# Side-chain substitutions in a minibinder against a calcineurin-like phosphoesterase

The target, a calcineurin-like phosphoesterase superfamily protein from Hyphomicrobiales: MTVWFTADTHFGHANIINYCRRPFASVEEMNAALIQRWNYYVQPEDTVFHLGDFAFHSKPRDMQSLLTQLHGKKILIWGNHDHSMTRKLPQWEQVIQFLEVQLGDFHLTLCHYPLRTWAGQRRGGIHLHGHCHATLPDRIPGSLDVGVDGVADFRPLTLIEAASYALAPA

The starting binder, 83 residues long: MLSIEELLAEARRAYLESANAPSDDPLAYAIAYFIVYLAKRRGLGPERLGELLEEIVERGEITPSVARRIRRFFRRRGVPVRD

Co-folded model of the target and the binder:
């Protein structure tokens, strides 16, 4: 059982392709690719923390179908575009806006937004976030944007990958 | 064999130099840095770095390609690692 982190998938959001220069010709192509990359790495017994801005579908059935297709137990740390319809879907294992959690040797602060400081920051505490689509110019050591726009394969990151990038020298 | 502090500095330098290259080297060096950092935090000597790496590999948290690059990084600096 592996723990994964991702954010800002923006499923169903055609305009994100141009905004973030995602290498897809259509929203249908983007959705299929994001699902394929997620399911290639994430196993059904794994856990995925999604740090917000999950999807932009207008119908609850489309959202439920999407979550059913994606492997793993899914926890939503919701962001500014995760409205009531998304947050109430029964396929989420947990839905919360802000979470501090101990996973193995790591104390993690999970929030959609990038924080300037967080619990344990000077003692190796890690902050994972999204929202910024890889546009922040100066990463604060100990923090990491796990949004798909900052990941070459548009895939989730493992805990070790995320922690290693977050703690890497600036 | 290099000390933990020397290995931490070596991994830092390798990571920063690789950040300008289009490859998987940045990830491998970030993880190498993390492993040395973890060993330092636990008070472990450099002879234990290979064990820490193989625990991560056994959990399936990194790809074989990345693991091979990390083993090569450590081996070249005198750290005992598997083949």
């Amino acid at each position: 059982m592996t723990v994964w982190f991702t954010a800002d998938t923006h499923f169903g959001h055609a305009n994100i392709i141009n905004y973030c220069r995602r290498p897809f010709a259509s929203v249908e192509e983007m959705n299929a690719a994001l699902i394929q990359r997620w399911n290639y790495y994430v196993q059904p017994e794994d856990t995925v923390f999604h740090l917000g801005d999950f999807a932009f579908h207008s119908k609850p059935r489309d959202m439920q179908s999407l979550l059913t297709q994606l492997h793993g137990k899914k926890i939503l740390i919701w962001g500014n575009h995760d409205h009531s319809m998304t947050r109430k879907l029964p396929q989420w294992e947990q839905v919360i806006q802000f979470l501090e959690v101990q996973l193995g040797d790591f104390h993690l602060t999970l929030c959609h937004y990038p924080l300037r400081t967080w619990a344990g920051q000077r003692r190796g505490g890690i902050h994972l976030h999204g929202h910024c689509h890889a546009t922040l110019p100066d990463r604060i050591p100990g923090s990491l944007d796990v949004g798909v726009d900052g990941v070459a394969d548009f895939r989730p990151l493992t805990l070790i990958e995320a922690a290693s990038y977050a703690l890497a020298p600036a | 064999m290099l000390s933990i502090e020397e290995l931490l500095a070596e991994a830092r330098r390798a990571y920063l130099e690789s950040a300008n290259a289009p490859s998987d080297d940045p990830l491998a060096y970030a993880i190498a840095y993390f492993i040395v950092y973890l060993a330092k935090r636990r008070g472990l000597g450099p002879e234990r770095l290979g064990e820490l790496l193989e625990e991560i590999v056994e959990r399936g948290e990194i790809t074989p390609s990345v693991a091979r690059r990390i083993r090569r990084f450590f081996r070249r600096r005198g750290v005992p690692v598997r083949d």

The site centred on a target helix bearing Ile160, Glu161, Ser164, Tyr165 and Leu167. The binder's second helix lay against it and reached the target loop holding Asp105 and Phe106, while its first helix covered target Ala168 and Pro169.

All structures and binding changes here were computed, and none was measured in the lab. Each mutant was built on the best binder so far, the baseline, and its substitutions were carried forward only if it came out ahead.

## Arginine 12 to tyrosine, leucine 16 to threonine, arginine 41 to tyrosine

Judged against the baseline, these substitutions conferred greatly diminished predicted binding. Binder Arg12 had rested on target Pro169, Leu16 had grazed it, and Arg41 had hydrogen-bonded to the backbone of target Asp105. The mutant could not be placed reliably, and no single change could be blamed.

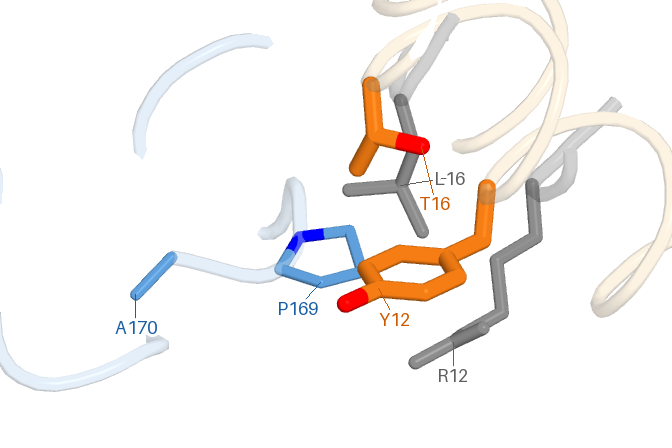
Arginine 12 to tyrosine and leucine 16 to threonine by target Pro169 and Ala170, with old side chains gray, new ones orange and target residues blue. Here and below, any dashes link polar atoms that lie close in one sampled model; the text goes by what most predictions agree on, which may be fewer bonds.

## Leucine 27 to histidine, alanine 30 to glutamine

With this pair in the second helix, predicted affinity fell. Binder Gln30 gained a hydrogen bond to target Ser164, but His27 lost leucine's packing against target Glu161 and Tyr165. The new polar contact may not have repaid the lost hydrophobic one.

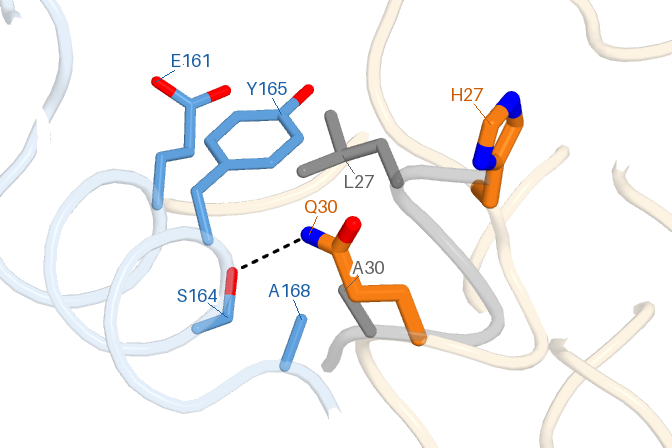
Alanine 30 to glutamine and leucine 27 to histidine, with target Glu161, Ser164, Tyr165 and Ala168.

## Alanine 9 to glutamate, threonine 63 to isoleucine

Here, modelled binding got better, giving a new baseline. In a binder loop, Thr63 had made no lasting contact, whereas Ile63 packed against target Trp4, Tyr41 and Arg155 and hydrogen-bonded through its backbone to target Glu161. A hydrophobic side chain plausibly suited that aromatic patch. Binder position 9 stayed off the interface, though its effect was not isolated.

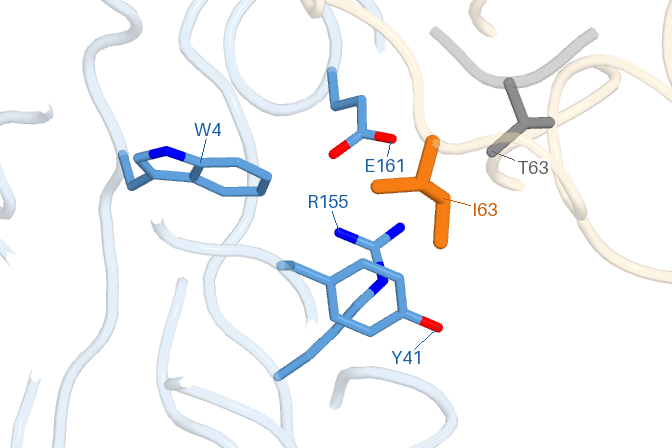
Threonine 63 to isoleucine, with target Trp4, Tyr41, Arg155 and Glu161.

## Leucine 27 to alanine, isoleucine 31 to valine, glutamate 61 to proline

This trio seemed to hurt predicted binding badly, leaving no trustworthy complex. Binder Leu27 and Ile31 had both leaned on target Glu161, and the backbone of Glu61 had hydrogen-bonded to target Thr158. Proline restricts a loop and lacks an amide hydrogen, so it may have disrupted that bond while alanine removed packing.

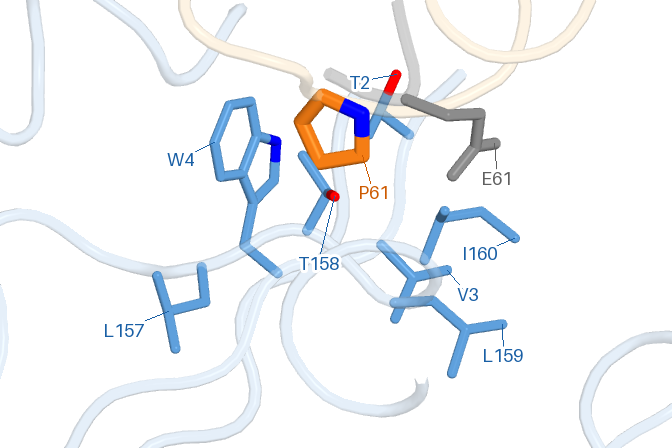
Glutamate 61 to proline, overlaid on the earlier pose near target Thr158, Leu159 and Ile160.

## Leucine 27 to methionine, isoleucine 63 to alanine

This mutant was predicted to be a worse binder than the baseline. Binder Met27 kept leucine's partners, but Ala63 lost hold of target Trp4, Tyr41, Arg155 and Glu161, making the shortened loop residue the likelier cause.

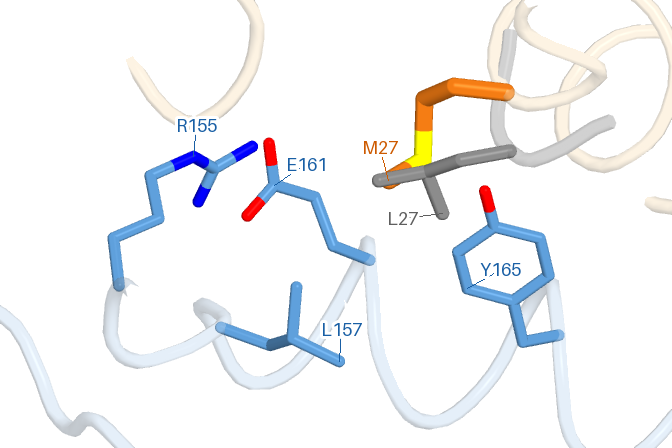
Leucine 27 to methionine, with target Arg155, Leu157, Glu161 and Tyr165.

## Alanine 30 to tyrosine, isoleucine 31 to leucine

For this binder, the pair severely hindered computed binding. Binder Ala30 had sat against target Tyr165, and Ile31 against target Glu161 and Ser164. No dependable arrangement emerged afterwards, perhaps because a tyrosine ring needed more room than the facing helices allowed.

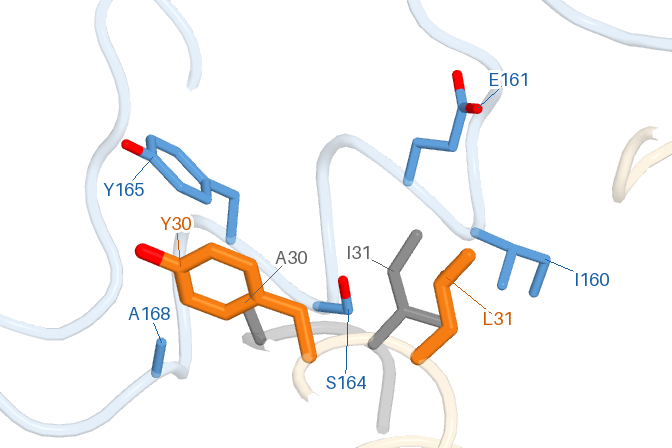
Alanine 30 to tyrosine and isoleucine 31 to leucine, with target Glu161, Ser164 and Tyr165.

## Leucine 27 to histidine, tyrosine 33 to leucine, glycine 60 to asparagine

These substitutions conferred much weaker predicted binding. Binder His27 touched target Leu157 and Tyr165 but left Glu161. Binder Leu33 still met target Pro169, and Asn60 reached target Ile160, while neighbouring binder Glu61 lost its backbone bond to target Thr158. That loss, or the more polar residue at 27, could have contributed.

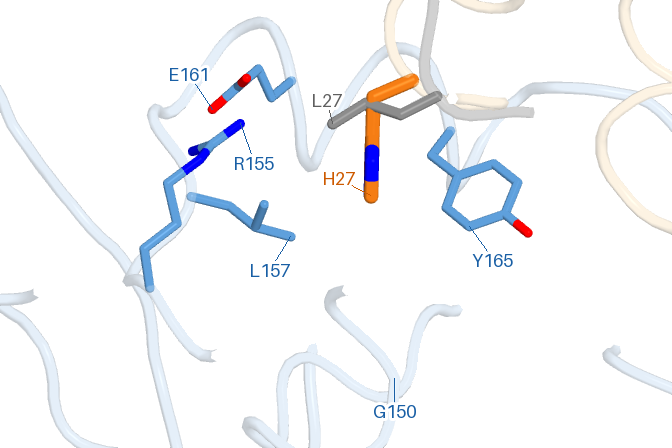
Leucine 27 to histidine, with target Leu157, Glu161 and Tyr165.

## Isoleucine 31 to valine, proline 64 to alanine

With these two, expected affinity rose, and both joined the baseline. Binder Val31 kept target Ser164 but released Glu161, which binder Ile62 now touched. Position 64, in the binder's fourth helix, had no stable contact either way. A smaller side chain or a freer backbone might have let the loop settle.

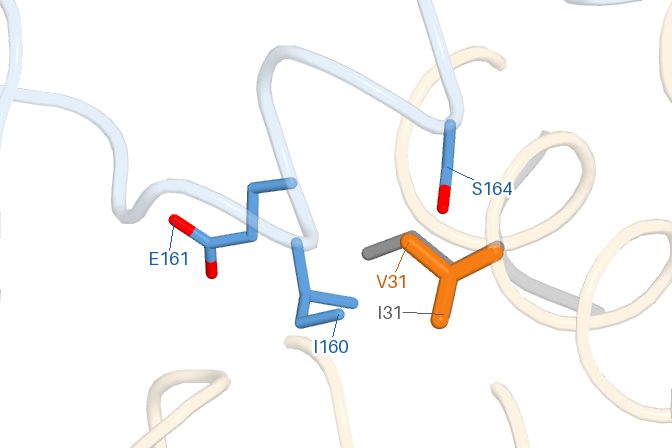
Isoleucine 31 to valine, with target Ile160, Glu161 and Ser164.

## Arginine 12 to serine, valine 31 to tyrosine

Modelled binding got far worse, and the binder's position became uncertain. Serine was probably too short to replace binder Arg12 against target Pro169, and tyrosine may have been too large for valine's place against target Ser164.

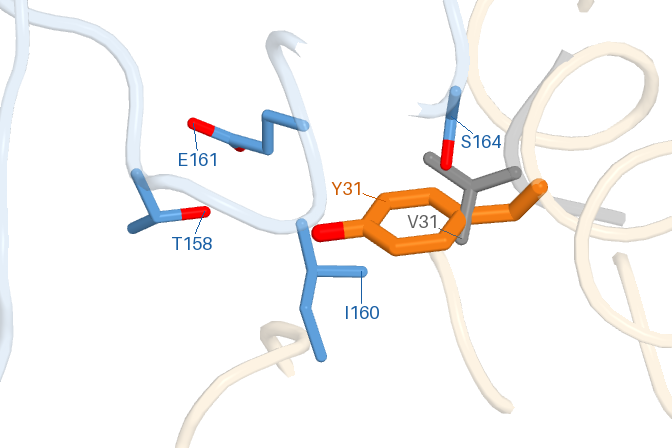
Valine 31 to tyrosine, with target Thr158, Ile160, Glu161 and Ser164.

## Leucine 27 to isoleucine, valine 31 to methionine

This pair appeared to hurt predicted binding greatly. Yet binder Ile27 retained leucine's partners, Met31 extended to target Ile160 and Glu161, and binder Asp24 gained a salt bridge to target Arg155. The contacts did not explain the drop.

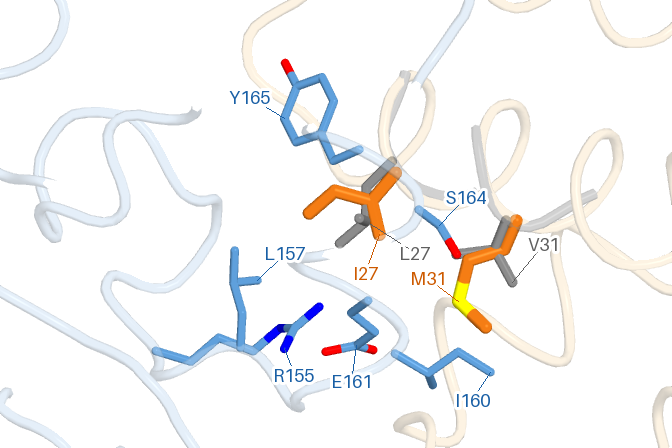
Leucine 27 to isoleucine and valine 31 to methionine, with target Ile160, Glu161, Ser164 and Tyr165.

## Glutamate 5 to aspartate, serine 23 to proline, glycine 60 to asparagine

This mutant was computed to be a better binder and became the baseline. Binder Ser23 had skimmed target Ala152, and Pro23 also brushed target Gly150, Val151 and Tyr165. Binder Asn60 kept glycine's backbone bond to target Thr2, and position 5 remained out of contact. With so little changed at the interface, one possibility is that proline steadied the start of the second helix.

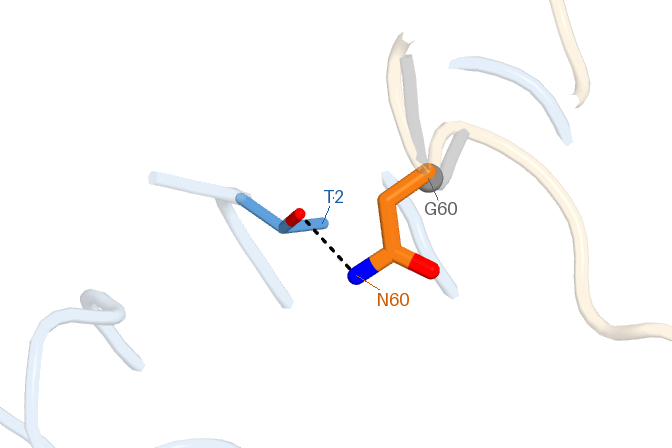
Glycine 60 to asparagine, with target Thr2.

## Leucine 52 to lysine, arginine 59 to asparagine, arginine 82 to glutamate

Together, these strongly hindered predicted binding, and no reliable complex formed in the model. Of the original binder residues, only Arg59 in the third helix had even grazed the target, at Thr2, so the contacts offered little explanation.

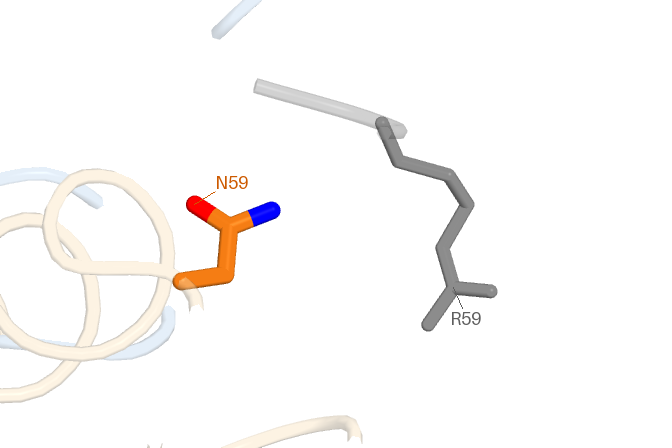
Arginine 59 to asparagine, overlaid on the earlier pose, with no target residue near enough to draw.

## Leucine 52 to lysine, glutamate 58 to arginine

Against the baseline, this pair conferred sharply diminished modelled binding, with no credible placement. Neither original residue had held a steady contact. Both changes made the binder's third helix more positive, but the cause remained unclear.

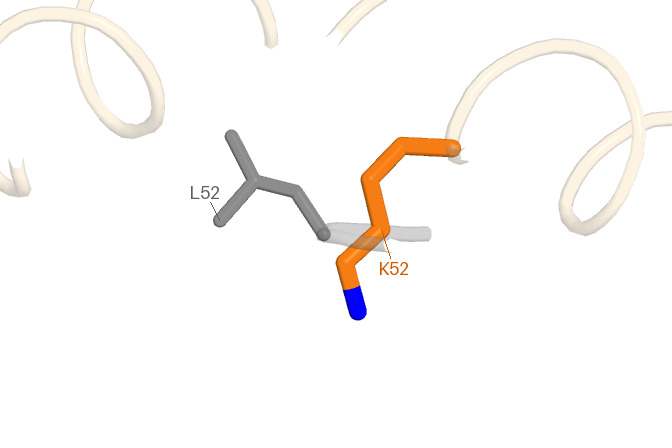
Leucine 52 to lysine, overlaid on the earlier pose, with no target residue within drawing range.

## Asparagine 20 to glycine, leucine 52 to lysine

With these substitutions, predicted affinity fell steeply and the binder shifted on the target. Neither position made a lasting contact before or after, suggesting an indirect effect, such as glycine loosening the loop after the first helix.

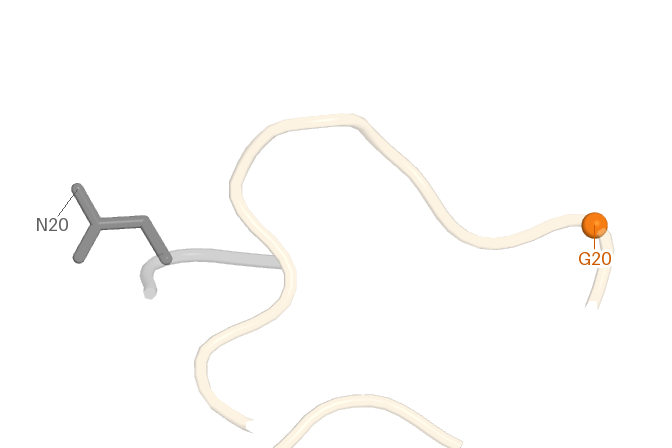
Asparagine 20 to glycine, with the old binder overlaid on the new pose and no target residue close enough to show.

## Phenylalanine 34 to alanine, leucine 52 to lysine, isoleucine 63 to serine

For this combination, computed binding got better, and all three were kept. Binder Phe34 had packed against target Phe106 and Ile160, whereas Ala34 met target Ser164. Binder Lys52 formed a salt bridge with target Asp105, Tyr33 reached target Leu167, and Tyr37 hydrogen-bonded to the backbone of target Gly124. Meanwhile, binder Ser63 gave up isoleucine's contacts.

Removing the phenyl ring may have let the binder reseat, bringing lysine's positive charge to the aspartate. That would fit the poor showing of Lys52 in the mutants that retained Phe34, although no substitution was tested alone.

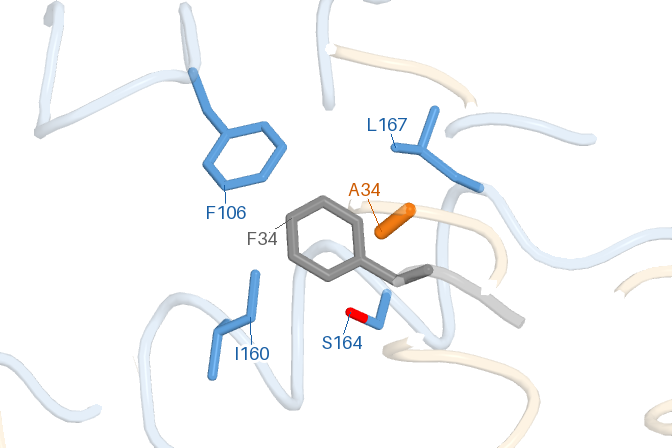
Phenylalanine 34 to alanine, with target Phe106, Ile160, Ser164 and Leu167.

## Alanine 30 to phenylalanine, tyrosine 33 to phenylalanine

This pair seemed to hurt predicted binding severely. Binder Phe30 spread from target Ser164 onto Tyr165 and Ala168, but binder Phe33 lost target Leu167 and binder Leu16 lost target Pro169. The ring at 30 may have wedged the surfaces apart, though the missing hydroxyl at 33 could also have mattered.

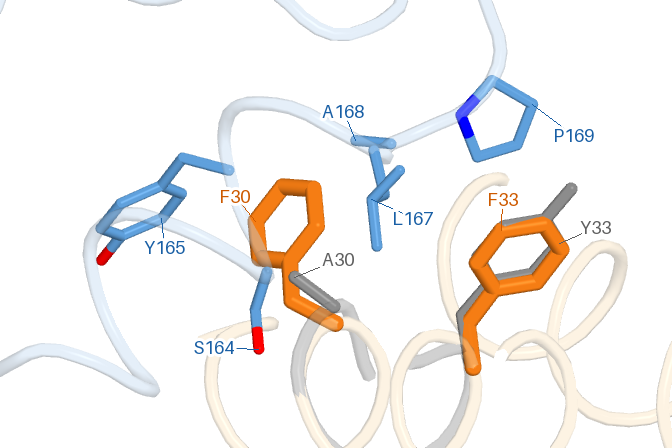
Alanine 30 to phenylalanine and tyrosine 33 to phenylalanine, with target Ser164, Tyr165, Leu167 and Pro169.

## What this target wants from a binder

The best design was the mutant that introduced Ala34, Lys52 and Ser63, and it was predicted to bind far better than the start. It also inherited Asp5, Glu9, Pro23, Val31, Asn60 and Ala64.

Its sequence: MLSIDELLEEARRAYLESANAPPDDPLAYAVAYAIVYLAKRRGLGPERLGEKLEEIVERNEISASVARRIRRFFRRRGVPVRD

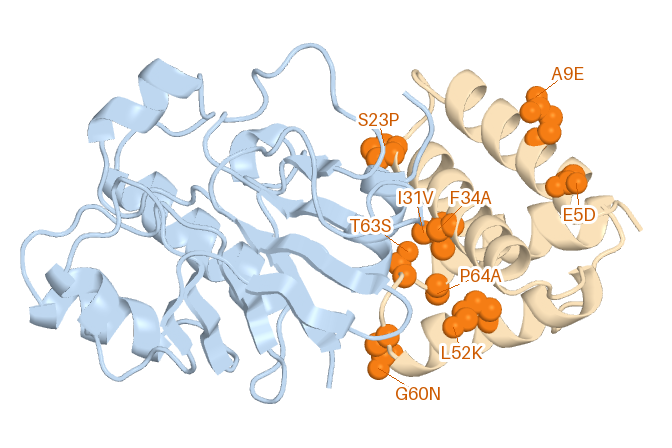
The final complex, with the target pale blue, the binder pale orange and side chains that differ from the start as orange spheres.

The predictions favored small side chains facing the target helix around Ser164: alanine at binder positions 30 and 34, and valine at 31. Beside them they favored Leu27 against target Glu161 and Tyr165, with the long or aromatic side chains of binder Arg12, Tyr15, Leu16 and Tyr33 around target Pro169. Binder Leu38 and Ile56 supplied hydrophobic cover for target Phe106 and Ile160, respectively.

Polar contacts completed the preferred interface. Binder Arg42 and Lys52 paired with target Asp105, binder Tyr37 and Arg41 bonded to the target backbone at Gly124 and Arg123, and the backbones of binder Arg59 and Glu61 held target Thr2 and Thr158.

The predictions disfavored every mutant that enlarged binder position 30, put tyrosine or methionine at 31, or replaced Leu27 or Arg12, though each carried other changes. Context mattered too: Lys52 was favored only alongside Ala34 and Ser63, and extra contacts alone did not ensure stronger predicted binding.